The binder, a nanobody, covered a surface of thioredoxin from Mortierellaceae made up of strand residues and neighbouring helices and loops, where hydrophobic side chains lay among charged ones.

Target sequence: MSPARSFQSSARFLNGQVHDASDDTFQKLISVKETVIVDFHANWCRPCHMLDPIIRDAVKSTSGTTLVRVDVDECPKTAAKYSIASIPAVFALKNGDVAGKFVGALPKNAVKEFVESHATKA

Starting nanobody sequence: EVQLVESGGGLVQPGGSLTLSCAASGSTSSITSMAWYRQAPGKKRELVAEISIGGSTVYMDSVKGRFTISRDNAKNSVYLQMNSLRAEDTAVYYCAAYVRRGRGIQDLHWGQGTLVTVSS

Predicted starting complex, target first:
């Protein structure tokens, strides 16, 4: 298995990878075949911190998904493109297009269902 | 299930106007917002405008002041008034709706698209 060079953008299966985006890297990070789970968050957002381990686990345990984290304070252009009005906000992107979302922290089972229902088939 | 049908696309000269319409049918009571996206040749699909059931709107920067999104709740319809059209507005325009699936979760449903061509 070749090590990832950086950004985990190789042609290999990218299940469970976690990336922290910037406005400059976001488009490249979502341009993958796997469903991308995008988590909009901020350091001041306590529910975001509670959601973080739940969403990481859901993505790690679900084949055909990756996680891209977007700090809304550091990525204002990206947050504006997705009409982010409150956080946490989580989107499922398939081939760069929005397939679904949720806003606010959800229980572990609901987060797992959301991620699994949008996963790309292996 | 929600179905979305767009209409109003066509050929228009630069500086002209068009109104796009999108009618939603089916399980429309679960719609939380409706939006217009567009995809120009060779580009990714991008949000143009969105309107919530409460009337809040969002626009991409390049269309502010030229495009207006509105809705008719009685007809479950959303409209995009496009004025001062430019060549770069040429794209397939897609209606989309966020539909509540469970508490806090929304799925995005897409129409089939309507072509807008802005050409001399």
């Amino acid at each position: 298995m070749s090590p990832a060079r950086s950004f985990q953008s190789s042609a290999r299966f990218l299940n469970g990878q976690v990336h922290d985006a910037s406005d400059d890297t976001f488009q490249k990070l979502i341009s993958v075949k796997e469903t991308v789970i995008v988590d909009f968050h901020a350091n001041w957002c306590r529910p975001c911190h509670m959601l973080d381990p739940i969403i990481r686990d859901a993505v790690k345990s679900t084949s055909g998904t990756t996680l891209v984290r977007v700090d809304v304070d550091e990525c204002p252009k990206t947050a504006a493109k997705y009409s982010i009005a409150s956080i946490p906000a989580v989107f499922a992107l398939k081939n760069g297009d929005v397939a679904g979302k949720f806003v606010g922290a959800l229980p572990k089972n609901a987060v797992k269902e959301f991620v699994e229902s949008h996963a790309t088939k292996a | 299930e929600v179905q979305l049908v767009e209409s109003g696309g066509g050929l228009v000269q630069p500086g002209g106007s068009l109104t796009l319409s999108c009618a939603a049918s089916g399980s429309t009571s679960s719609i939380t917002s409706m939006a217009w996206y567009r995809q120009a040749p060779g580009k990714k699909r991008e949000l143009v405008a969105e309107i919530s059931i409460g009337g809040s709107t969002v626009y991409m920067d390049s269309v502010k002041g030229r495009f207006t999104i509105s809705r008719d709740n009685a007809k479950n319809s959303v409209y995009l008034q496009m004025n001062s059209l430019r060549a770069e507005d040429t794209a397939v325009y897609y209606c989309a709706a966020y539909v509540r699936r469970g508490r806090g979760i929304q799925d995005l449903h897409w129409g089939q698209g309507t072509l807008v061509t802005v050409s001399s």

The structures and binding changes described here were all computed by a model that judged predicted interfaces, and none was measured. Numbering ran sequentially along each chain rather than following an antibody scheme. Each variant was made from and compared with the baseline, meaning the best design up to that point.

## Variant 1: p.Val58Thr

The binder's Val58, in CDR2, rested against target Ser83 and was changed to threonine. Predicted binding was essentially unchanged, and the starting design remained the baseline. Thr58 only grazed Ser83. The two side chains are similar in size, and this contact probably contributed little.

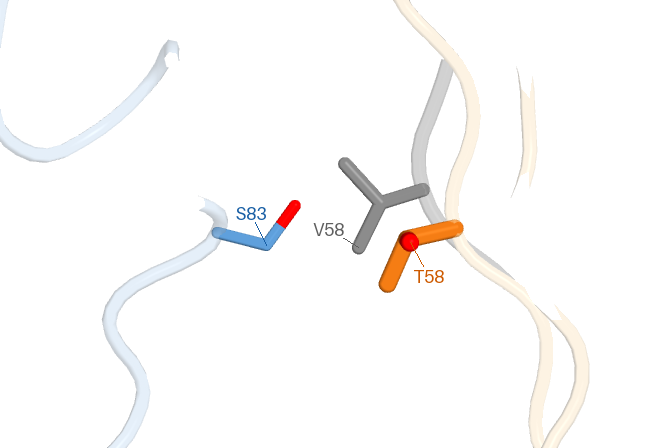
The p.Val58Thr edit beside target Ser83, with the old side chain in gray, the new one in orange and the target in blue. Only one of the repeated predictions is pictured each time, with dashes for its possible hydrogen bonds; the text follows the consensus of the predictions, so the two can differ.

## Variant 2: p.Leu108Val

Valine replaced Leu108 of CDR3, which lay against target Val98 and shared a backbone hydrogen bond with target Ala99. The variant ranked worse. Val108 kept the hydrogen bond and touched both residues, so no lost contact explained the result. Its shorter side chain may have filled the space less well.

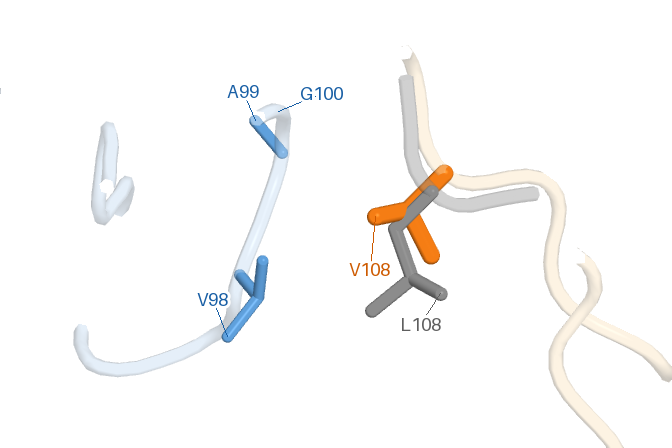
The p.Leu108Val edit with target Val98, Ala99 and Gly100.

## Variant 3: p.Glu50Lys

This edit reversed the charge of Glu50 in CDR2, which only brushed target Ser83. Predicted binding was far weaker. The model could not place the variant confidently, leaving no reliable contacts to read. One possibility was that the nearby target Lys101 favored an acid here and repelled another lysine.

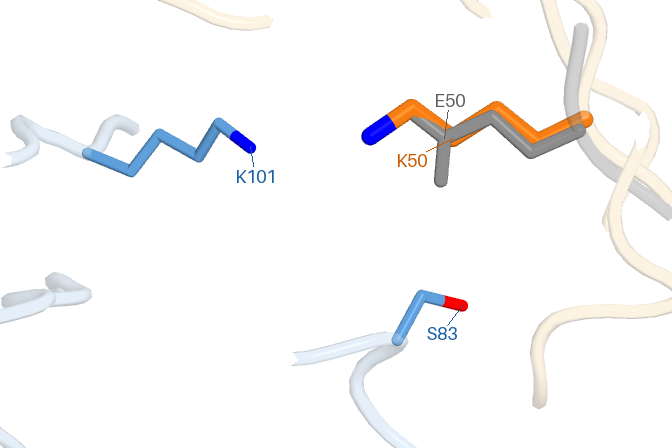
The p.Glu50Lys edit with target Ser83 and Lys101.

## Variant 4: p.Ile105Trp

Ile105 in CDR3, which touched target Leu106 and Phe114, was enlarged to tryptophan. The variant ranked better and became the baseline.

Trp105 kept both contacts and also reached target Phe102, Glu113, Ser117 and His118. Elsewhere, binder Glu50 gained a salt bridge to target Lys101, while binder Gln106 stopped packing against that lysine. Binder Arg101 lost its salt bridge to Glu113 and its hydrogen bond to Ser117. The broad indole ring probably buried enough surface, perhaps helped by the new salt bridge, to outweigh these losses.

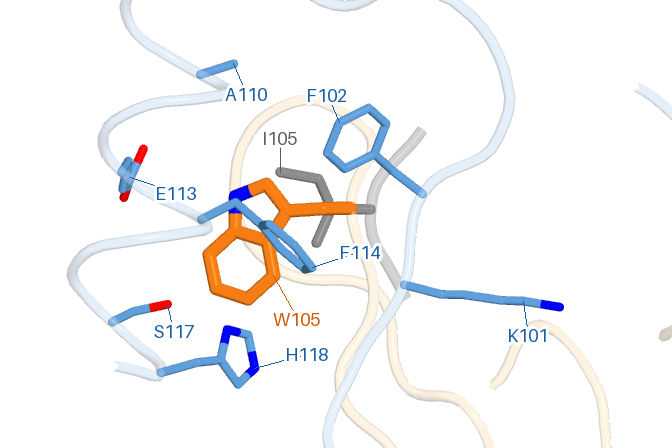
The p.Ile105Trp edit with target Lys101, Phe102, Ala110, Glu113, Phe114, Ser117 and His118.

## Variant 5: p.Asp107Val

The binder's Asp107, hydrogen-bonded to target His118, was changed to valine. Predicted binding was reduced. The nanobody adopted a different pose, with Val107 against target Ser86, Val103 and Gly104. A valine side chain cannot form hydrogen bonds, so the shift suggested that the aspartate had helped to orient CDR3.

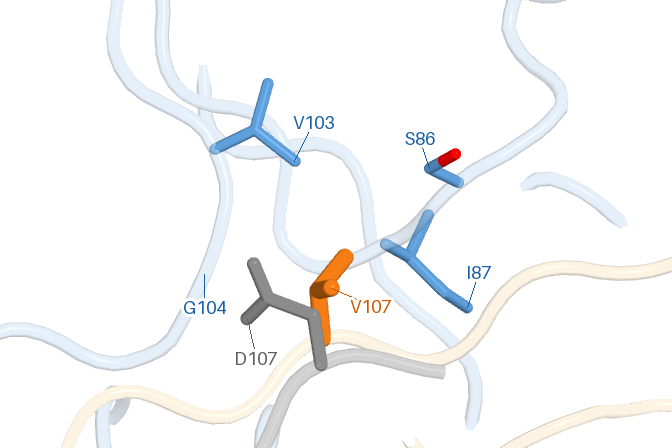
The p.Asp107Val edit with target Ser86, Ile87, Val103 and Gly104, the old binder superimposed on the new pose.

## Variant 6: p.Leu108Ile

In the baseline, binder Leu108 now touched both target Val98 and Ala99 and retained its backbone hydrogen bond to the latter. Exchanging it for isoleucine improved predicted binding, and the edit was carried forward.

Ile108 made the same contacts, so these did not explain the gain. Branching at the beta carbon favors an extended backbone, but valine shares that feature and had ranked worse. Isoleucine may have offered useful branching without sacrificing the bulk of leucine.

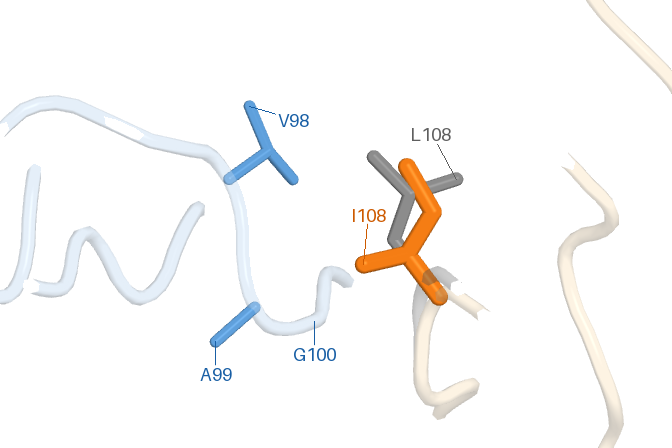
The p.Leu108Ile edit with target Val98, Ala99 and Gly100.

## Variant 7: p.Tyr98Asp

Aspartate took the place of Tyr98, a CDR3 residue lying against target Val98 and Lys101. This variant ranked far worse, and no dependable pose emerged. An acid might seem a natural partner for lysine, but the result suggested that the position needed a large ring to cover the valine and the lysine's hydrocarbon stem.

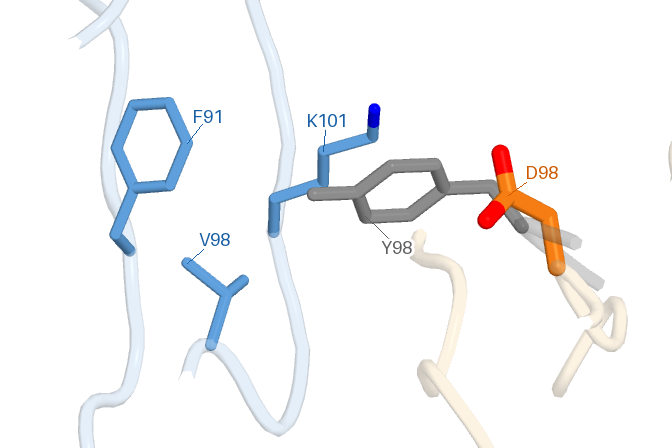
The p.Tyr98Asp edit with target Phe91, Val98 and Lys101.

## Variant 8: p.Gly104Tyr

Gly104 in CDR3, which made only glancing contact with target Phe102 and Leu106, became tyrosine. Predicted binding was greatly reduced. Tyr104 lay against target Leu106, Pro107 and Ala110, so added contact alone was not enough. Glycine can adopt backbone angles that strain other residues, and the loop may have relied on that freedom.

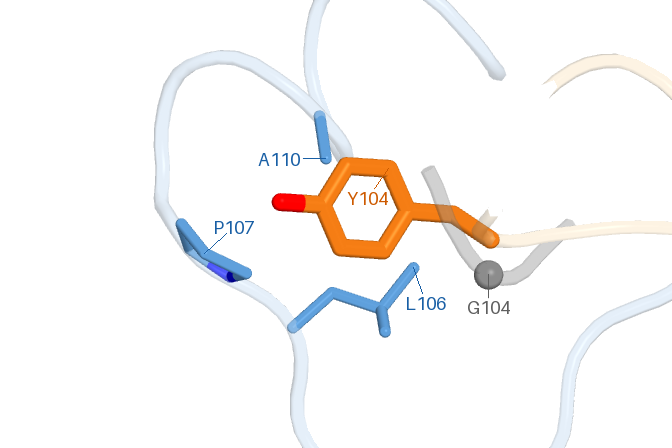
The p.Gly104Tyr edit with target Leu106, Pro107 and Ala110.

## Variant 9: p.Trp105Lys

Lysine replaced binder Trp105, which in this baseline contacted target Phe102, Leu106, Glu113, Phe114 and His118. The result was much weaker predicted binding.

Lys105 still touched Phe102, Leu106 and Phe114, and it formed a salt bridge with Glu113 and a hydrogen bond to the backbone of target Ala110. Binder Arg101 regained its salt bridge to Glu113, and binder Gln106 again leaned on target Lys101. Charged groups pay a price for shedding water, so these additions probably could not make up for the lost aromatic surface.

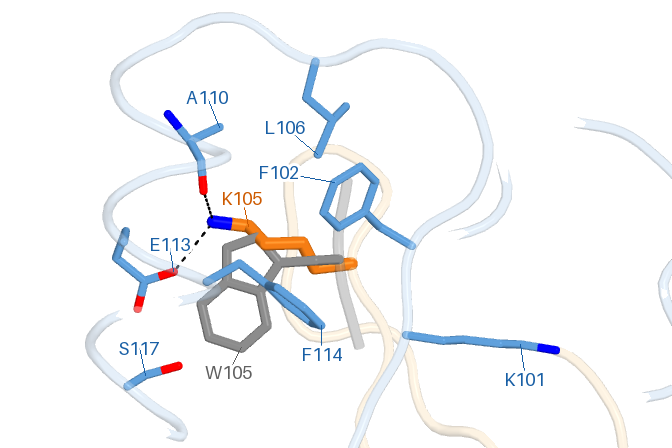
The p.Trp105Lys edit with target Lys101, Phe102, Leu106, Ala110, Glu113, Phe114 and Ser117.

## Variant 10: p.Tyr98Leu

Binder Tyr98, resting on target Val98 and Lys101, was changed to leucine. The variant ranked far worse than the baseline. Leu98 reached Lys101 but not Val98, although binder Trp105 gained a hydrogen bond to target Glu113 and contact with target Ser117. Taken with the aspartate result, this suggested that tyrosine's reach and flat shape mattered more than hydrophobicity alone.

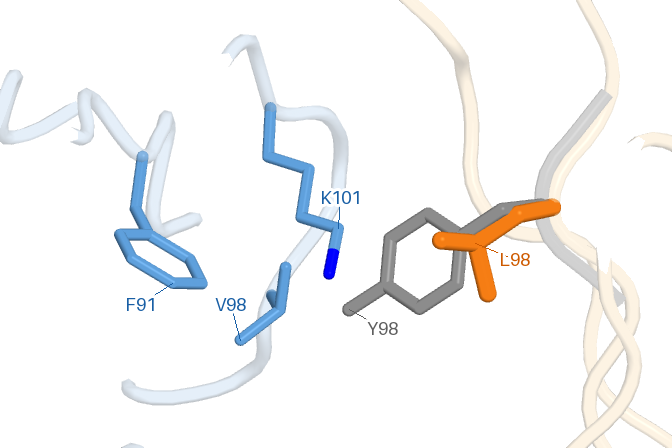
The p.Tyr98Leu edit with target Phe91, Val98 and Lys101.

## Variant 11: p.Gly104Ile

Isoleucine was introduced at binder Gly104, which skimmed target Phe102 and Leu106. Predicted binding became far weaker, and the model found no convincing placement. A beta-branched residue restricts the backbone strongly, so the outcome fitted a need for either flexibility or smallness here.

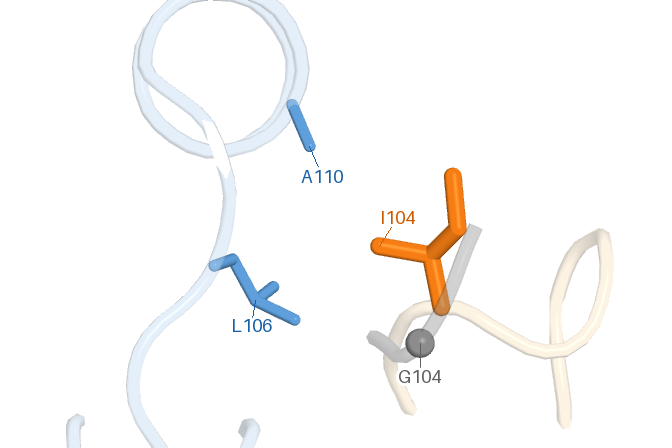
The p.Gly104Ile edit with target Leu106 and Ala110.

## Variant 12: p.Gly104Asp

The same glycine, lightly touching target Phe102 and Leu106, was changed to aspartate. This too ranked far worse. Asp104 sat against Leu106, putting a charge beside a hydrophobic group. Since aromatic, aliphatic and acidic replacements had all fared badly, the simplest inference was that losing glycine itself caused the harm.

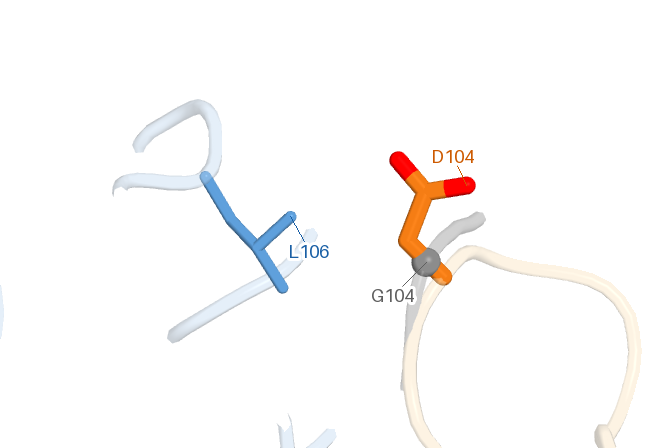
The p.Gly104Asp edit with target Leu106.

## Variant 13: p.Gln106Asp

Aspartate replaced Gln106 of CDR3, whose backbone was hydrogen-bonded to that of target Lys101. Predicted binding was stronger, making this variant the new baseline.

Asp106 kept the backbone bond, while binder Trp105 gained a hydrogen bond to target Glu113 and contact with target Ser117. The shorter side chain may have let the neighbouring tryptophan settle more favorably. Its negative charge may also have suited Lys101, though no salt bridge between them appeared.

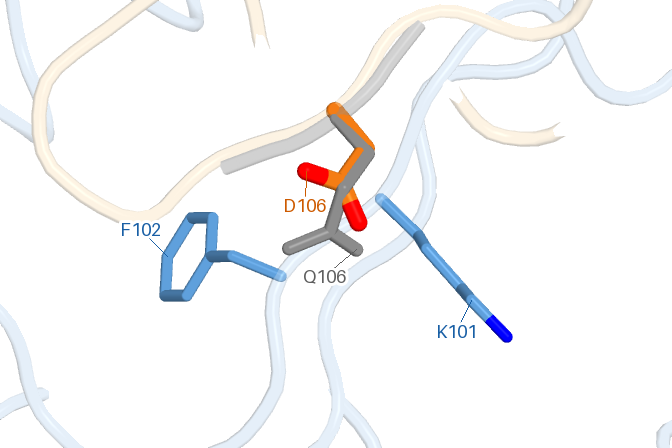
The p.Gln106Asp edit with target Lys101 and Phe102.

## Variant 14: p.Glu50Val

Binder Glu50, by now in a salt bridge with target Lys101, was changed to valine. Predicted binding was sharply reduced, and the pose was uncertain. Valine could not form that bridge. Both a neutral and a positive replacement had done poorly, which pointed to a need for the negative charge.

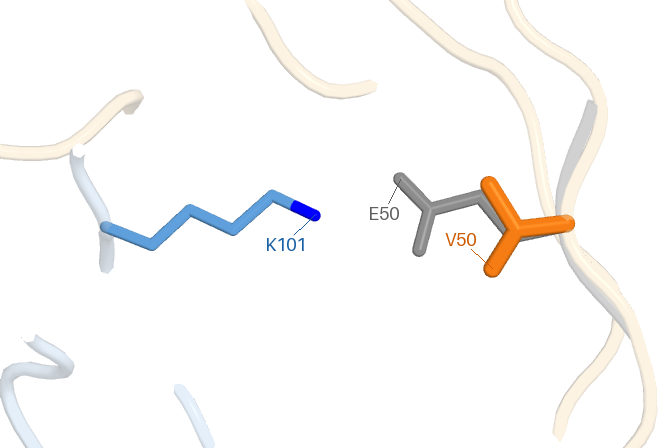
The p.Glu50Val edit with target Lys101, the variant superimposed on the earlier design's pose.

## Variant 15: p.Ile108Phe

Phenylalanine replaced binder Ile108, which touched target Val98 and Ala99 and hydrogen-bonded to the Ala99 backbone. The variant ranked far worse and could not be positioned with confidence. The ring was probably too bulky for a place where the two backbones met, just as valine had seemed too small.

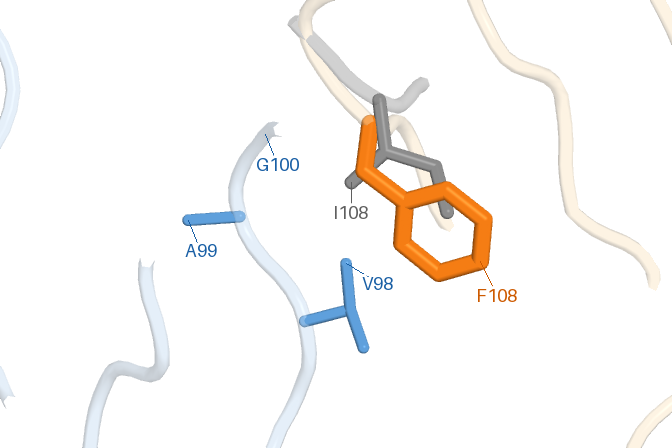
The p.Ile108Phe edit with target Val98, Ala99 and Gly100.

## The resulting design

The best design carried p.Ile105Trp/p.Gln106Asp/p.Leu108Ile, all in CDR3. It ranked far better than the starting nanobody, and its interface was predicted with confidence.

Final sequence: EVQLVESGGGLVQPGGSLTLSCAASGSTSSITSMAWYRQAPGKKRELVAEISIGGSTVYMDSVKGRFTISRDNAKNSVYLQMNSLRAEDTAVYYCAAYVRRGRGWDDIHWGQGTLVTVSS

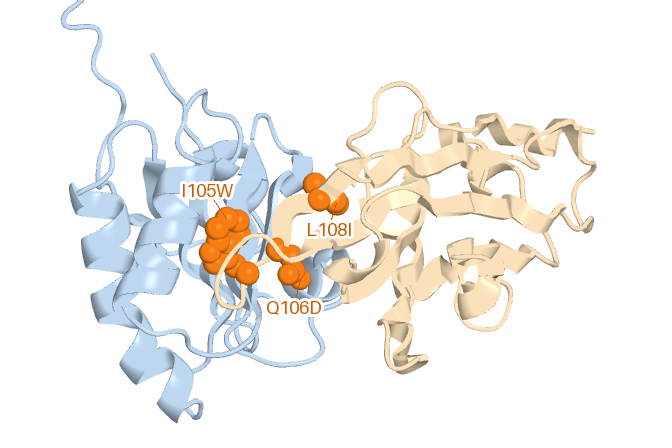
The whole final complex, with the target in pale blue, the binder in pale orange and the side chains that differ from the start as orange spheres.

## What the target wanted from a binder

The predictions favored a CDR3 that paired its backbone with the target's strand, through binder position 106 to target Lys101 and position 108 to target Ala99. Aspartate was preferred over glutamine at 106, and a medium-sized aliphatic side chain suited 108, with isoleucine the best tested. Large aromatic residues were favored at two sites: binder Trp105 against target Phe102 and the helix bearing Glu113 and Phe114, and binder Tyr98 over target Val98 and Lys101.

Polar contacts completed the modelled interface, with binder Glu50 paired to target Lys101 and binder Asp107 to target His118. The binder's framework Arg45 formed a salt bridge with target Asp97, although its importance went untested. Binder position 58 accepted either valine or threonine.

On the binder, the predictions argued against replacing Gly104, removing the acids at 50 or 107, giving up the rings at 98 or 105, and making the side chain at 108 smaller or bulkier.